Designing a minibinder for a Chryseobacterium barstar domain protein

The target is a barstar (barnase inhibitor) domain-containing protein from an unclassified Chryseobacterium.

Target sequence, possibly a single domain: MRILKGNSRKYKEQKFHSFKTLAVKNMMIVDIRKFDLDSSITDLVKASEIRKTWYGKITDTYWDYLNKTTTNIDCKFYSHLFSDLLVYFIDEKGIKLGLRDYGEQISKNRNHAVFIFALDDKENILNLIKQENFTENFEVFCKDLNGSFYSYTRNDVNETLKNFKNTLSLVDQKIGLILNIG

Starting binder: KSRSAKNLLKLFKYQYLIEKLIKELKEQGKDTSKFEKQLEKFIKKGFVSEEDYEEAKKFLEEITKEVKKNK

Co-folded model of the target and the binder:
Amino acid sequence: MRILKGNSRKYKEQKFHSFKTLAVKNMMIVDIRKFDLDSSITDLVKASEIRKTWYGKITDTYWDYLNKTTTNIDCKFYSHLFSDLLVYFIDEKGIKLGLRDYGEQISKNRNHAVFIFALDDKENILNLIKQENFTENFEVFCKDLNGSFYSYTRNDVNETLKNFKNTLSLVDQKIGLILNIG
Amino acid sequence: KSRSAKNLLKLFKYQYLIEKLIKELKEQGKDTSKFEKQLEKFIKKGFVSEEDYEEAKKFLEEITKEVKKNK
Repeated sequence: MRILKGNSRKYKEQKFHSFKTLAVKNMMIVDIRKFDLDSSITDLVKASEIRKTWYGKITDTYWDYLNKTTTNIDCKFYSHLFSDLLVYFIDEKGIKLGLRDYGEQISKNRNHAVFIFALDDKENILNLIKQENFTENFEVFCKDLNGSFYSYTRNDVNETLKNFKNTLSLVDQKIGLILNIG
Repeated sequence: KSRSAKNLLKLFKYQYLIEKLIKELKEQGKDTSKFEKQLEKFIKKGFVSEEDYEEAKKFLEEITKEVKKNK
């Protein structure tokens, strides 16, 4: 897994590219991992801290720790649509996503968005997605948010919801998900 | 002052939309320097309060209006 700072630099070195359709779908990175709820969470928070050495070099062990203690989930998301979906759950549906204090601390330490999903989050999200008008209401939210750049098809939305549901199916009393977006 | 996970998603989203609009202005041959400075200041401040979100919305609307001129 690459370091957040390196990822940001590589993205900015692109000289020119079209922003019209498919390129927009792949600009944001989404990393999803399973972790053991009983034993890992406070150590994850500690590992998320960035340290300076005595000579000013930044030391960052977060991704090494994740690679050792979590299992990467190989699932592709339309990242901007998925991000809009998470914002929709929080701002419009009032869901408190993740193990709020831990995800918030890691997000602060990393300066990228980190969410932690547990069993209650899975149940709340699935109940909302089952509502008859969920997709239509979410599409209205996305049209307002994206303005003239709105380009999601109904199939894009349905595939993202399907993939999110499949990923959430991995959550149980012992297994959580940690999500890094940035 | 705290950057919660939700606030970071919203920051990334508005930054993305504003950057796309700035690029569109550049393709139109328009001067974008004031918008680029405003974006830099906005990213440094971050999303700390509800007022910050309202300012981001106004910034996005201002650029959108400029992009649509002479369309």

Nothing here is measured in a lab: every structure is predicted, and every effect is judged from the computed interface.

What happens when the binder takes L9Y, L21I and E27I? L9 packs against target L86, V87, A113, F115 and I181, L21 touches target F149, and E27 makes no lasting contact. The modelled interaction gets weaker, so the starting binder remains the working design. The binder shifts, and Y9 lies against target M28, S83, D84 and V87, hydrogen bonding to D84, while I21 keeps F149. Tyrosine may be too large and polar for leucine's hydrophobic site.

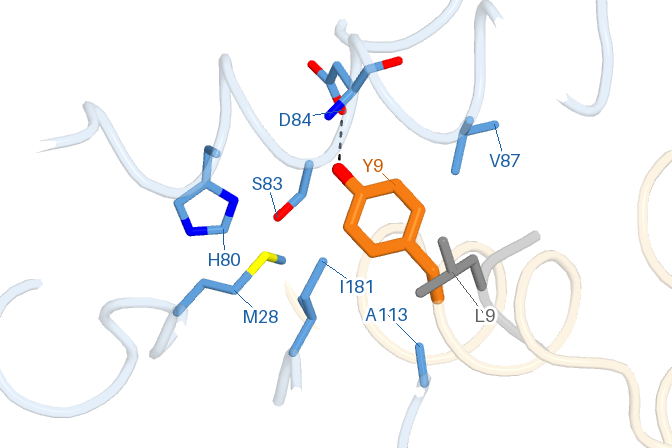
L9Y near target D84, V87 and I181, with the old side chain gray, the new one orange and target residues blue. Throughout, dashed lines are the polar contacts of just the one model drawn; only those that persist from model to model count as bonds in the text.

How do L17Q and F47K fare? L17 rests on target F149, and F47 sits in a loop without steady target contact. The pair is expected to enhance affinity, and both join the working design. The pose moves, but Q17 still rests on F149 and K47 gains no partner, so the contacts leave the improvement unexplained.

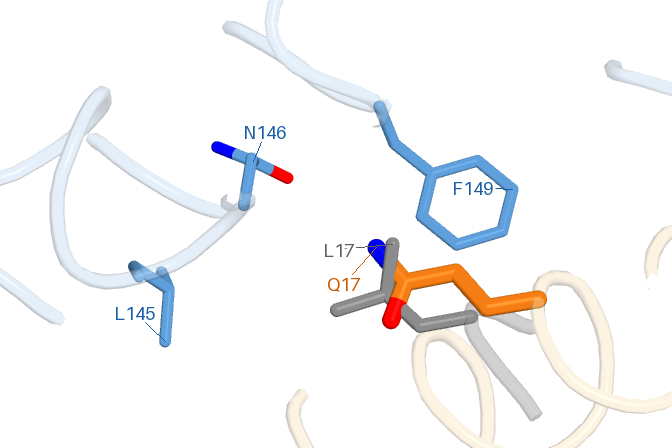
L17Q beside target L145, N146 and F149.

What about S4Y with L9N? The backbone of S4 hydrogen bonds to target E104, and L9 fills its hydrophobic site. The modelled interaction gets far weaker, with no reliable pose. Placing a polar amide among nonpolar side chains is a likely cause, though Y4 may contribute.

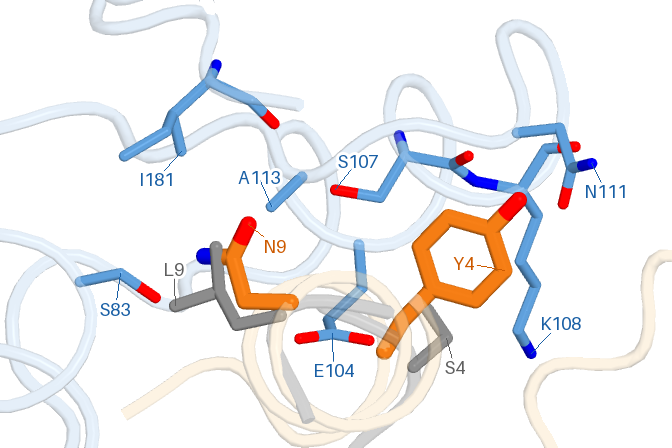
L9N and S4Y with target E104, A113 and I181.

What follows from S4R, K6N, K13Y and Q17Y? S4 bonds to target E104 and Q17 touches F149. K6 packs on target I90 and D91 and pairs with D91's charge, while K13 forms a salt bridge with target D84, hydrogen bonds to N146 and leans on L145. Predicted affinity falls sharply, and no convincing complex emerges. Removing both lysines from their acidic partners plausibly matters, but this step isolates no single mutation.

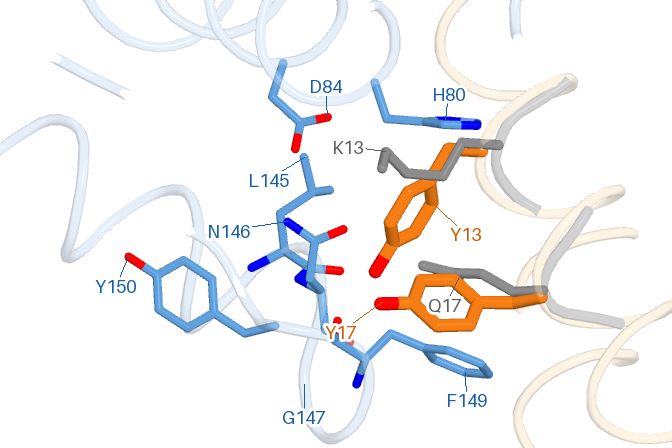
K13Y and Q17Y near target D84, N146 and F149.

Where do R3K, S4I, Y16R and Y53K lead? R3 grazes target E104, S4 bonds to it, Y16 packs on target H80, and Y53 has no stable contact. The modelled interaction gets stronger, and all four are carried forward. The backbones of K3 and I4 both bond to E104, I4 adds packing on target S107 and K108, and R16 hydrogen bonds to H80 as well as lying against it. K53 finds no partner. The added packing and hydrogen bonds may share the credit.

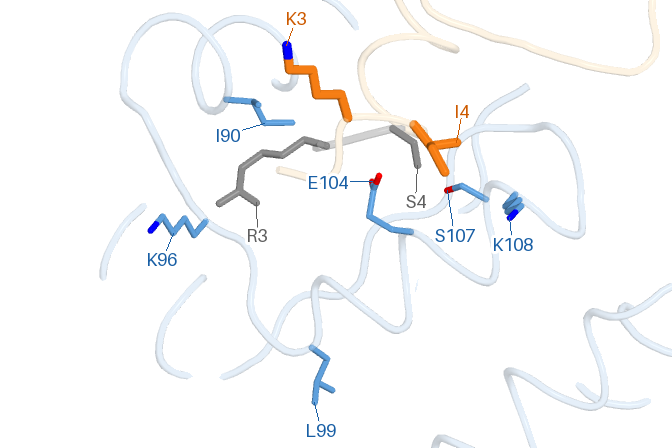
S4I and R3K near target E104, S107 and K108.

What do L8I and E27K do? L8 lies against target N111, H112 and A113, while E27 makes no regular contact. Expected affinity is about the same, and neither is kept. I8 touches the same residues and K27 stays free, suggesting that this patch accepts either leucine or its isomer.

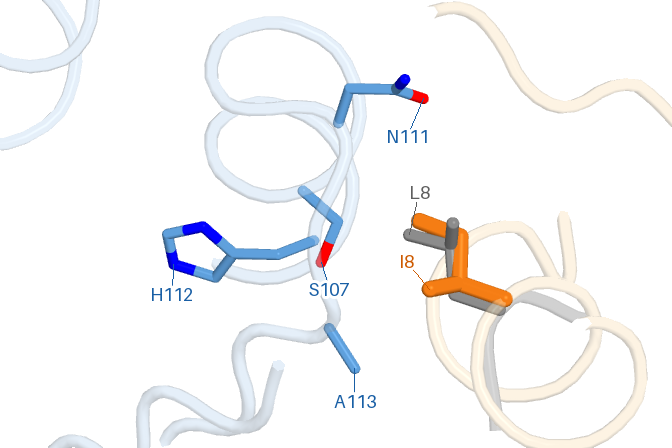
L8I beside target N111, H112 and A113.

How does the binder respond to A5M, K13Y and E19V? A5 packs on target A113 and F115 and bonds through its backbone to E104. K13 engages target D84, L145 and N146, and E19 has no steady partner. The modelled interaction becomes much weaker, and the binder cannot be placed with confidence. Methionine may crowd alanine's small space, and tyrosine cannot replace the salt bridge; either could be responsible.

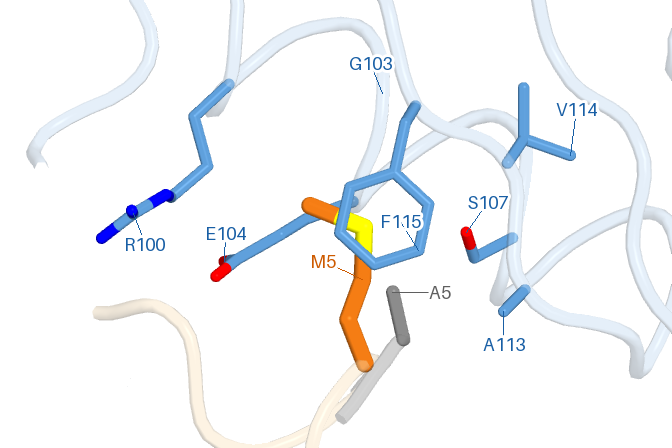
A5M among target E104, A113 and F115.

What is the effect of R16W and L21Q? R16 packs on and hydrogen bonds to target H80, and L21 touches target F149. The modelled interaction holds level, so the working design stands. W16 loses the hydrogen bond but packs on target N26 and H80. Q21 keeps F149, which binder L60 now also reaches. Extra packing may offset the lost bond.

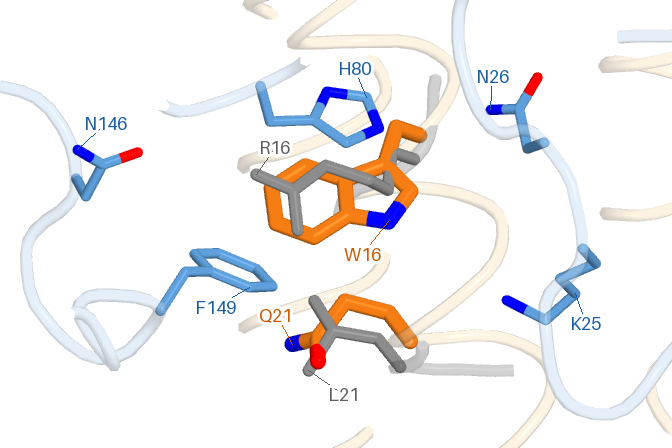
R16W and L21Q with target N26, H80 and F149.

What comes of L9F and L39F? L9 sits among target L86, V87, A113, F115 and I181, while L39, in the second helix, has no steady target contact. These mutations are expected to reduce affinity greatly, and they yield no dependable pose. Alongside tyrosine and asparagine, phenylalanine suggests that position 9 needs leucine's shape as well as its hydrophobicity, although F39 could also disturb the binder's fold.

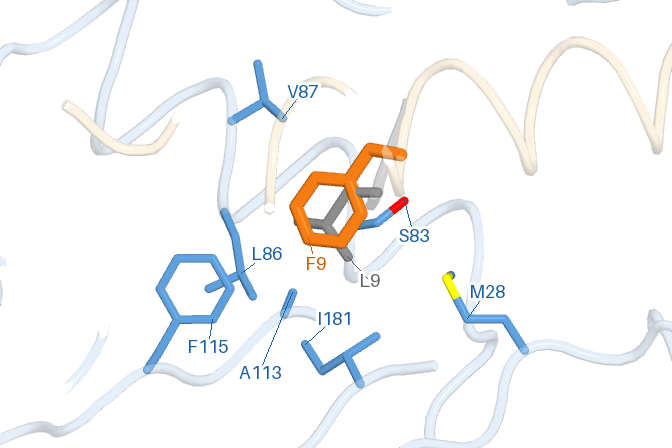
L9F among target L86, V87, F115 and I181.

How do K3H, A5Y, Q15I and K20F turn out? K3 and A5 bond through their backbones to target E104, A5 also packs on A113 and F115, K20 touches target F149, and Q15 has no regular partner. The modelled interaction gets far weaker. In a shifted pose, Y5 packs on target E104, V114 and F115 and bonds to the backbones of E104 and V114, while F20 moves to target A23 and V24. H3 and I15 make no lasting contact, I4 loses its bond to E104, and binder K10 loses its salt bridge with target D91. The bulky ring at position 5 probably displaces the helix.

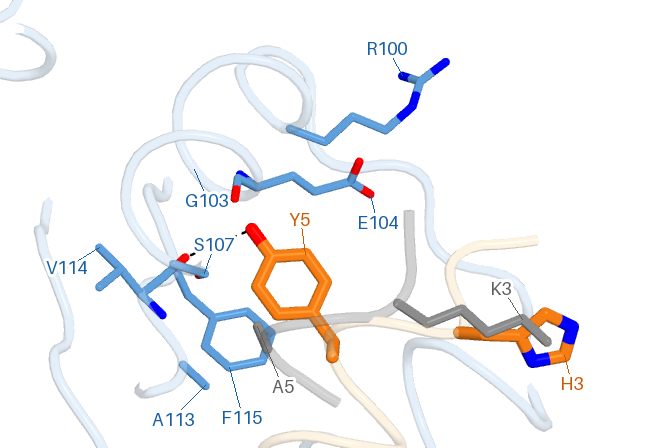
A5Y and K3H near target E104, V114 and F115.

What results from I4V, K6E, L8F and L39I? I4 contacts target E104, S107 and K108, K6 engages I90 and D91, and L8 covers N111, H112 and A113. L39 has no steady target contact. Predicted affinity is essentially unchanged, and none is adopted. V4 and F8 preserve the old contacts, and I39 gains none. E6 puts a negative charge near target D91, but binder K3 now forms a salt bridge there, perhaps compensating, and binder F12 reaches target H80.

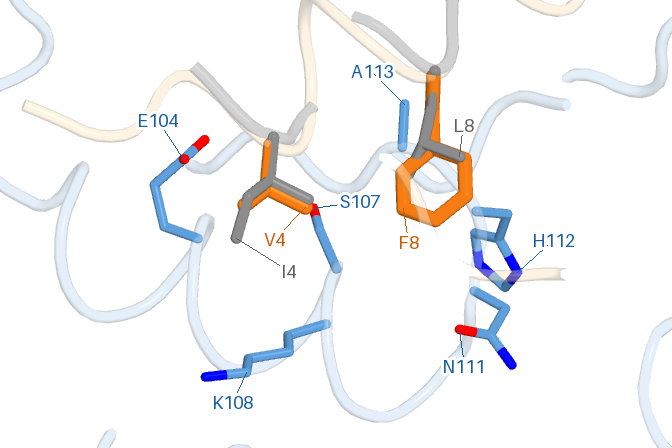
L8F and I4V with target S107, K108, N111 and H112.

What happens with L8R, R16Y and E27L? L8 packs on target N111, H112 and A113, R16 bonds to target H80, and E27 has no consistent partner. The set is expected to reduce affinity. The pose changes: R8 bonds to the backbone of N111 and keeps H112 and A113, Y16 packs on target N26 and H80 without the hydrogen bond, and L27 stays free. Since tryptophan also lost that bond with no net cost, the charge at position 8 is the likelier culprit.

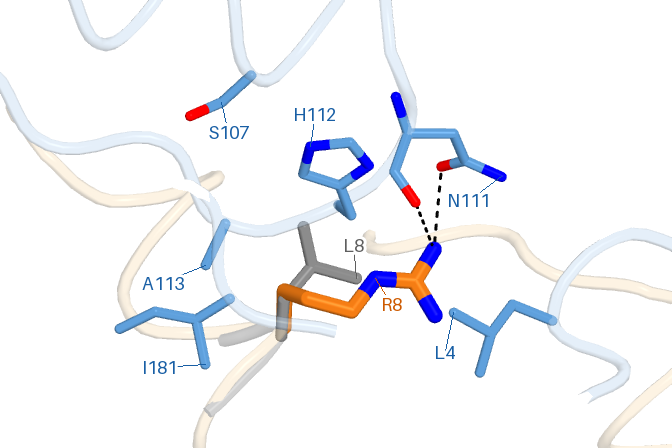
L8R beside target N111, H112 and A113.

What do K1S, S2F and K44E bring? K1 brushes target R100, S2 brushes R100 and E104, and K44 makes no steady contact. The modelled interaction gets stronger, and all three enter the working design. S1 and E44 add no contacts, but F2 packs on target I90, I95, L97, R100 and F115. Covering this largely hydrophobic patch with a ring is the most plausible reason.

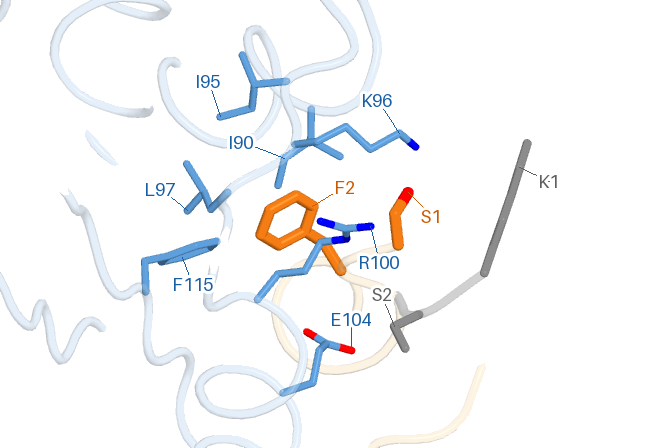
S2F and K1S near target I90, L97, R100 and F115.

How do A5P, K20L and L21P fare? A5 contacts target E104, A113 and F115, while K20 and L21 rest on target F149. Expected affinity drops steeply, and no trustworthy pose remains. Proline lacks a backbone NH, so P5 probably forfeits the bond to E104, and P21 may kink the first helix.

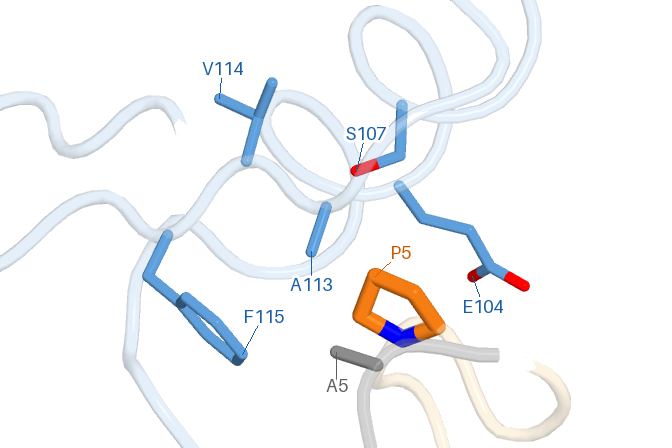
A5P among target E104, A113 and F115.

What about K13E, E19D and I43P? K13 engages target D84, L145 and N146, E19 skims target L22 and N26, and I43 has no lasting target contact. The modelled interaction gets much weaker. The binder repositions, with E13 packing on target M28, S79, H80 and S83 and bonding to S79 and the H80 backbone. Binder K10 takes over D84, D19 only grazes target Y11, and P43 finds no partner. Repulsion between E13 and D84 is a likely cause, though proline may also damage the second helix.

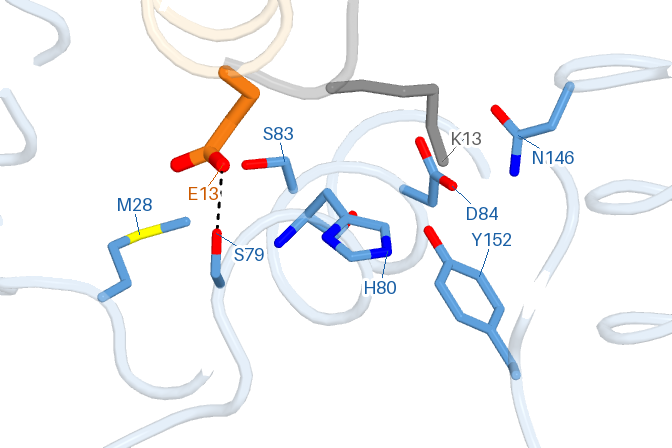
K13E near target S79, H80, D84 and N146.

What is the effect of N7L, Q38E and T64A? None of the old residues touches the target steadily. Together the mutations are expected to enhance affinity, and they are kept. The new residues make no steady contact either, and packing is lost between binder F2 and target I95, K6 and D91, and L9 and V87. The contacts do not explain this gain, though leucine and alanine may stabilize the binder's helices.

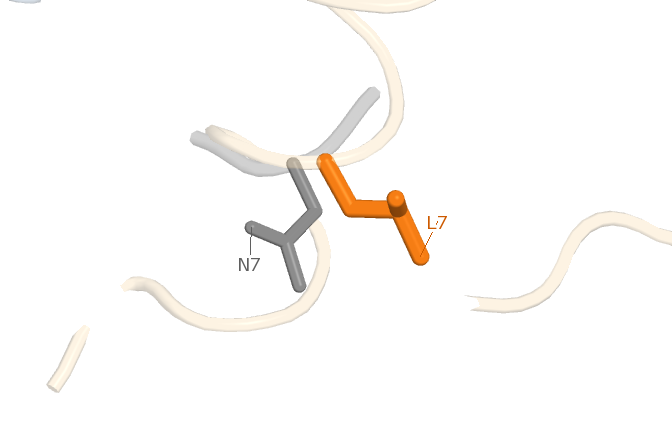
N7L, with no target residue close enough to be drawn.

This design is the best overall, with a confidently predicted interface and a modelled interaction far stronger than at the start: SFKIAKLLLKLFKYQRQIEKLIKELKEQGKDTSKFEKELEKFIEKGKVSEEDKEEAKKFLEEIAKEVKKNK

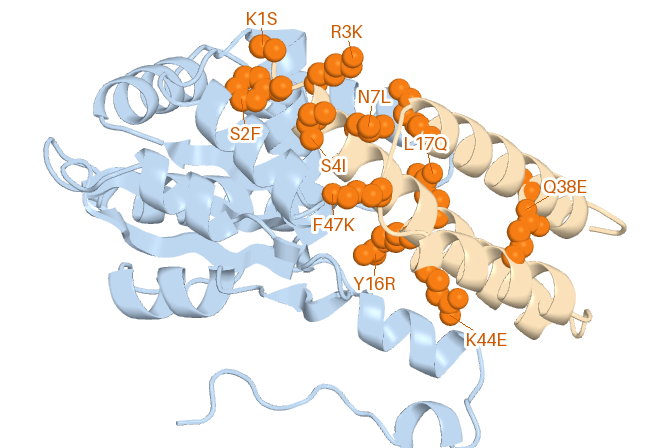
The final complex, with the target pale blue, the binder pale orange and side chains that differ from the start as orange spheres.

For this target, the predictions favor an unbroken first helix with a small alanine at binder position 5, against target A113 and F115, leucine at 9, against those residues and I181, and lysine at 13, paired with D84. They also favor phenylalanine at 2 for the patch around target I90 and L97, isoleucine or valine at 4 beside S107 and K108, and backbone hydrogen bonds from positions 3 to 5 to E104.

Elsewhere the models allow more freedom. Binder position 8 accepts leucine, isoleucine or phenylalanine, 16 takes arginine or tryptophan against target H80, and glutamine serves at 17 or 21 beside target F149. A lysine at 6 or 3 can pair with target D91. The predictions disfavor bulk at 5, rings or asparagine at 9, arginine at 8, loss of the positive charge at 13, and prolines in the helices. Because every step combines mutations, each of these preferences remains an inference.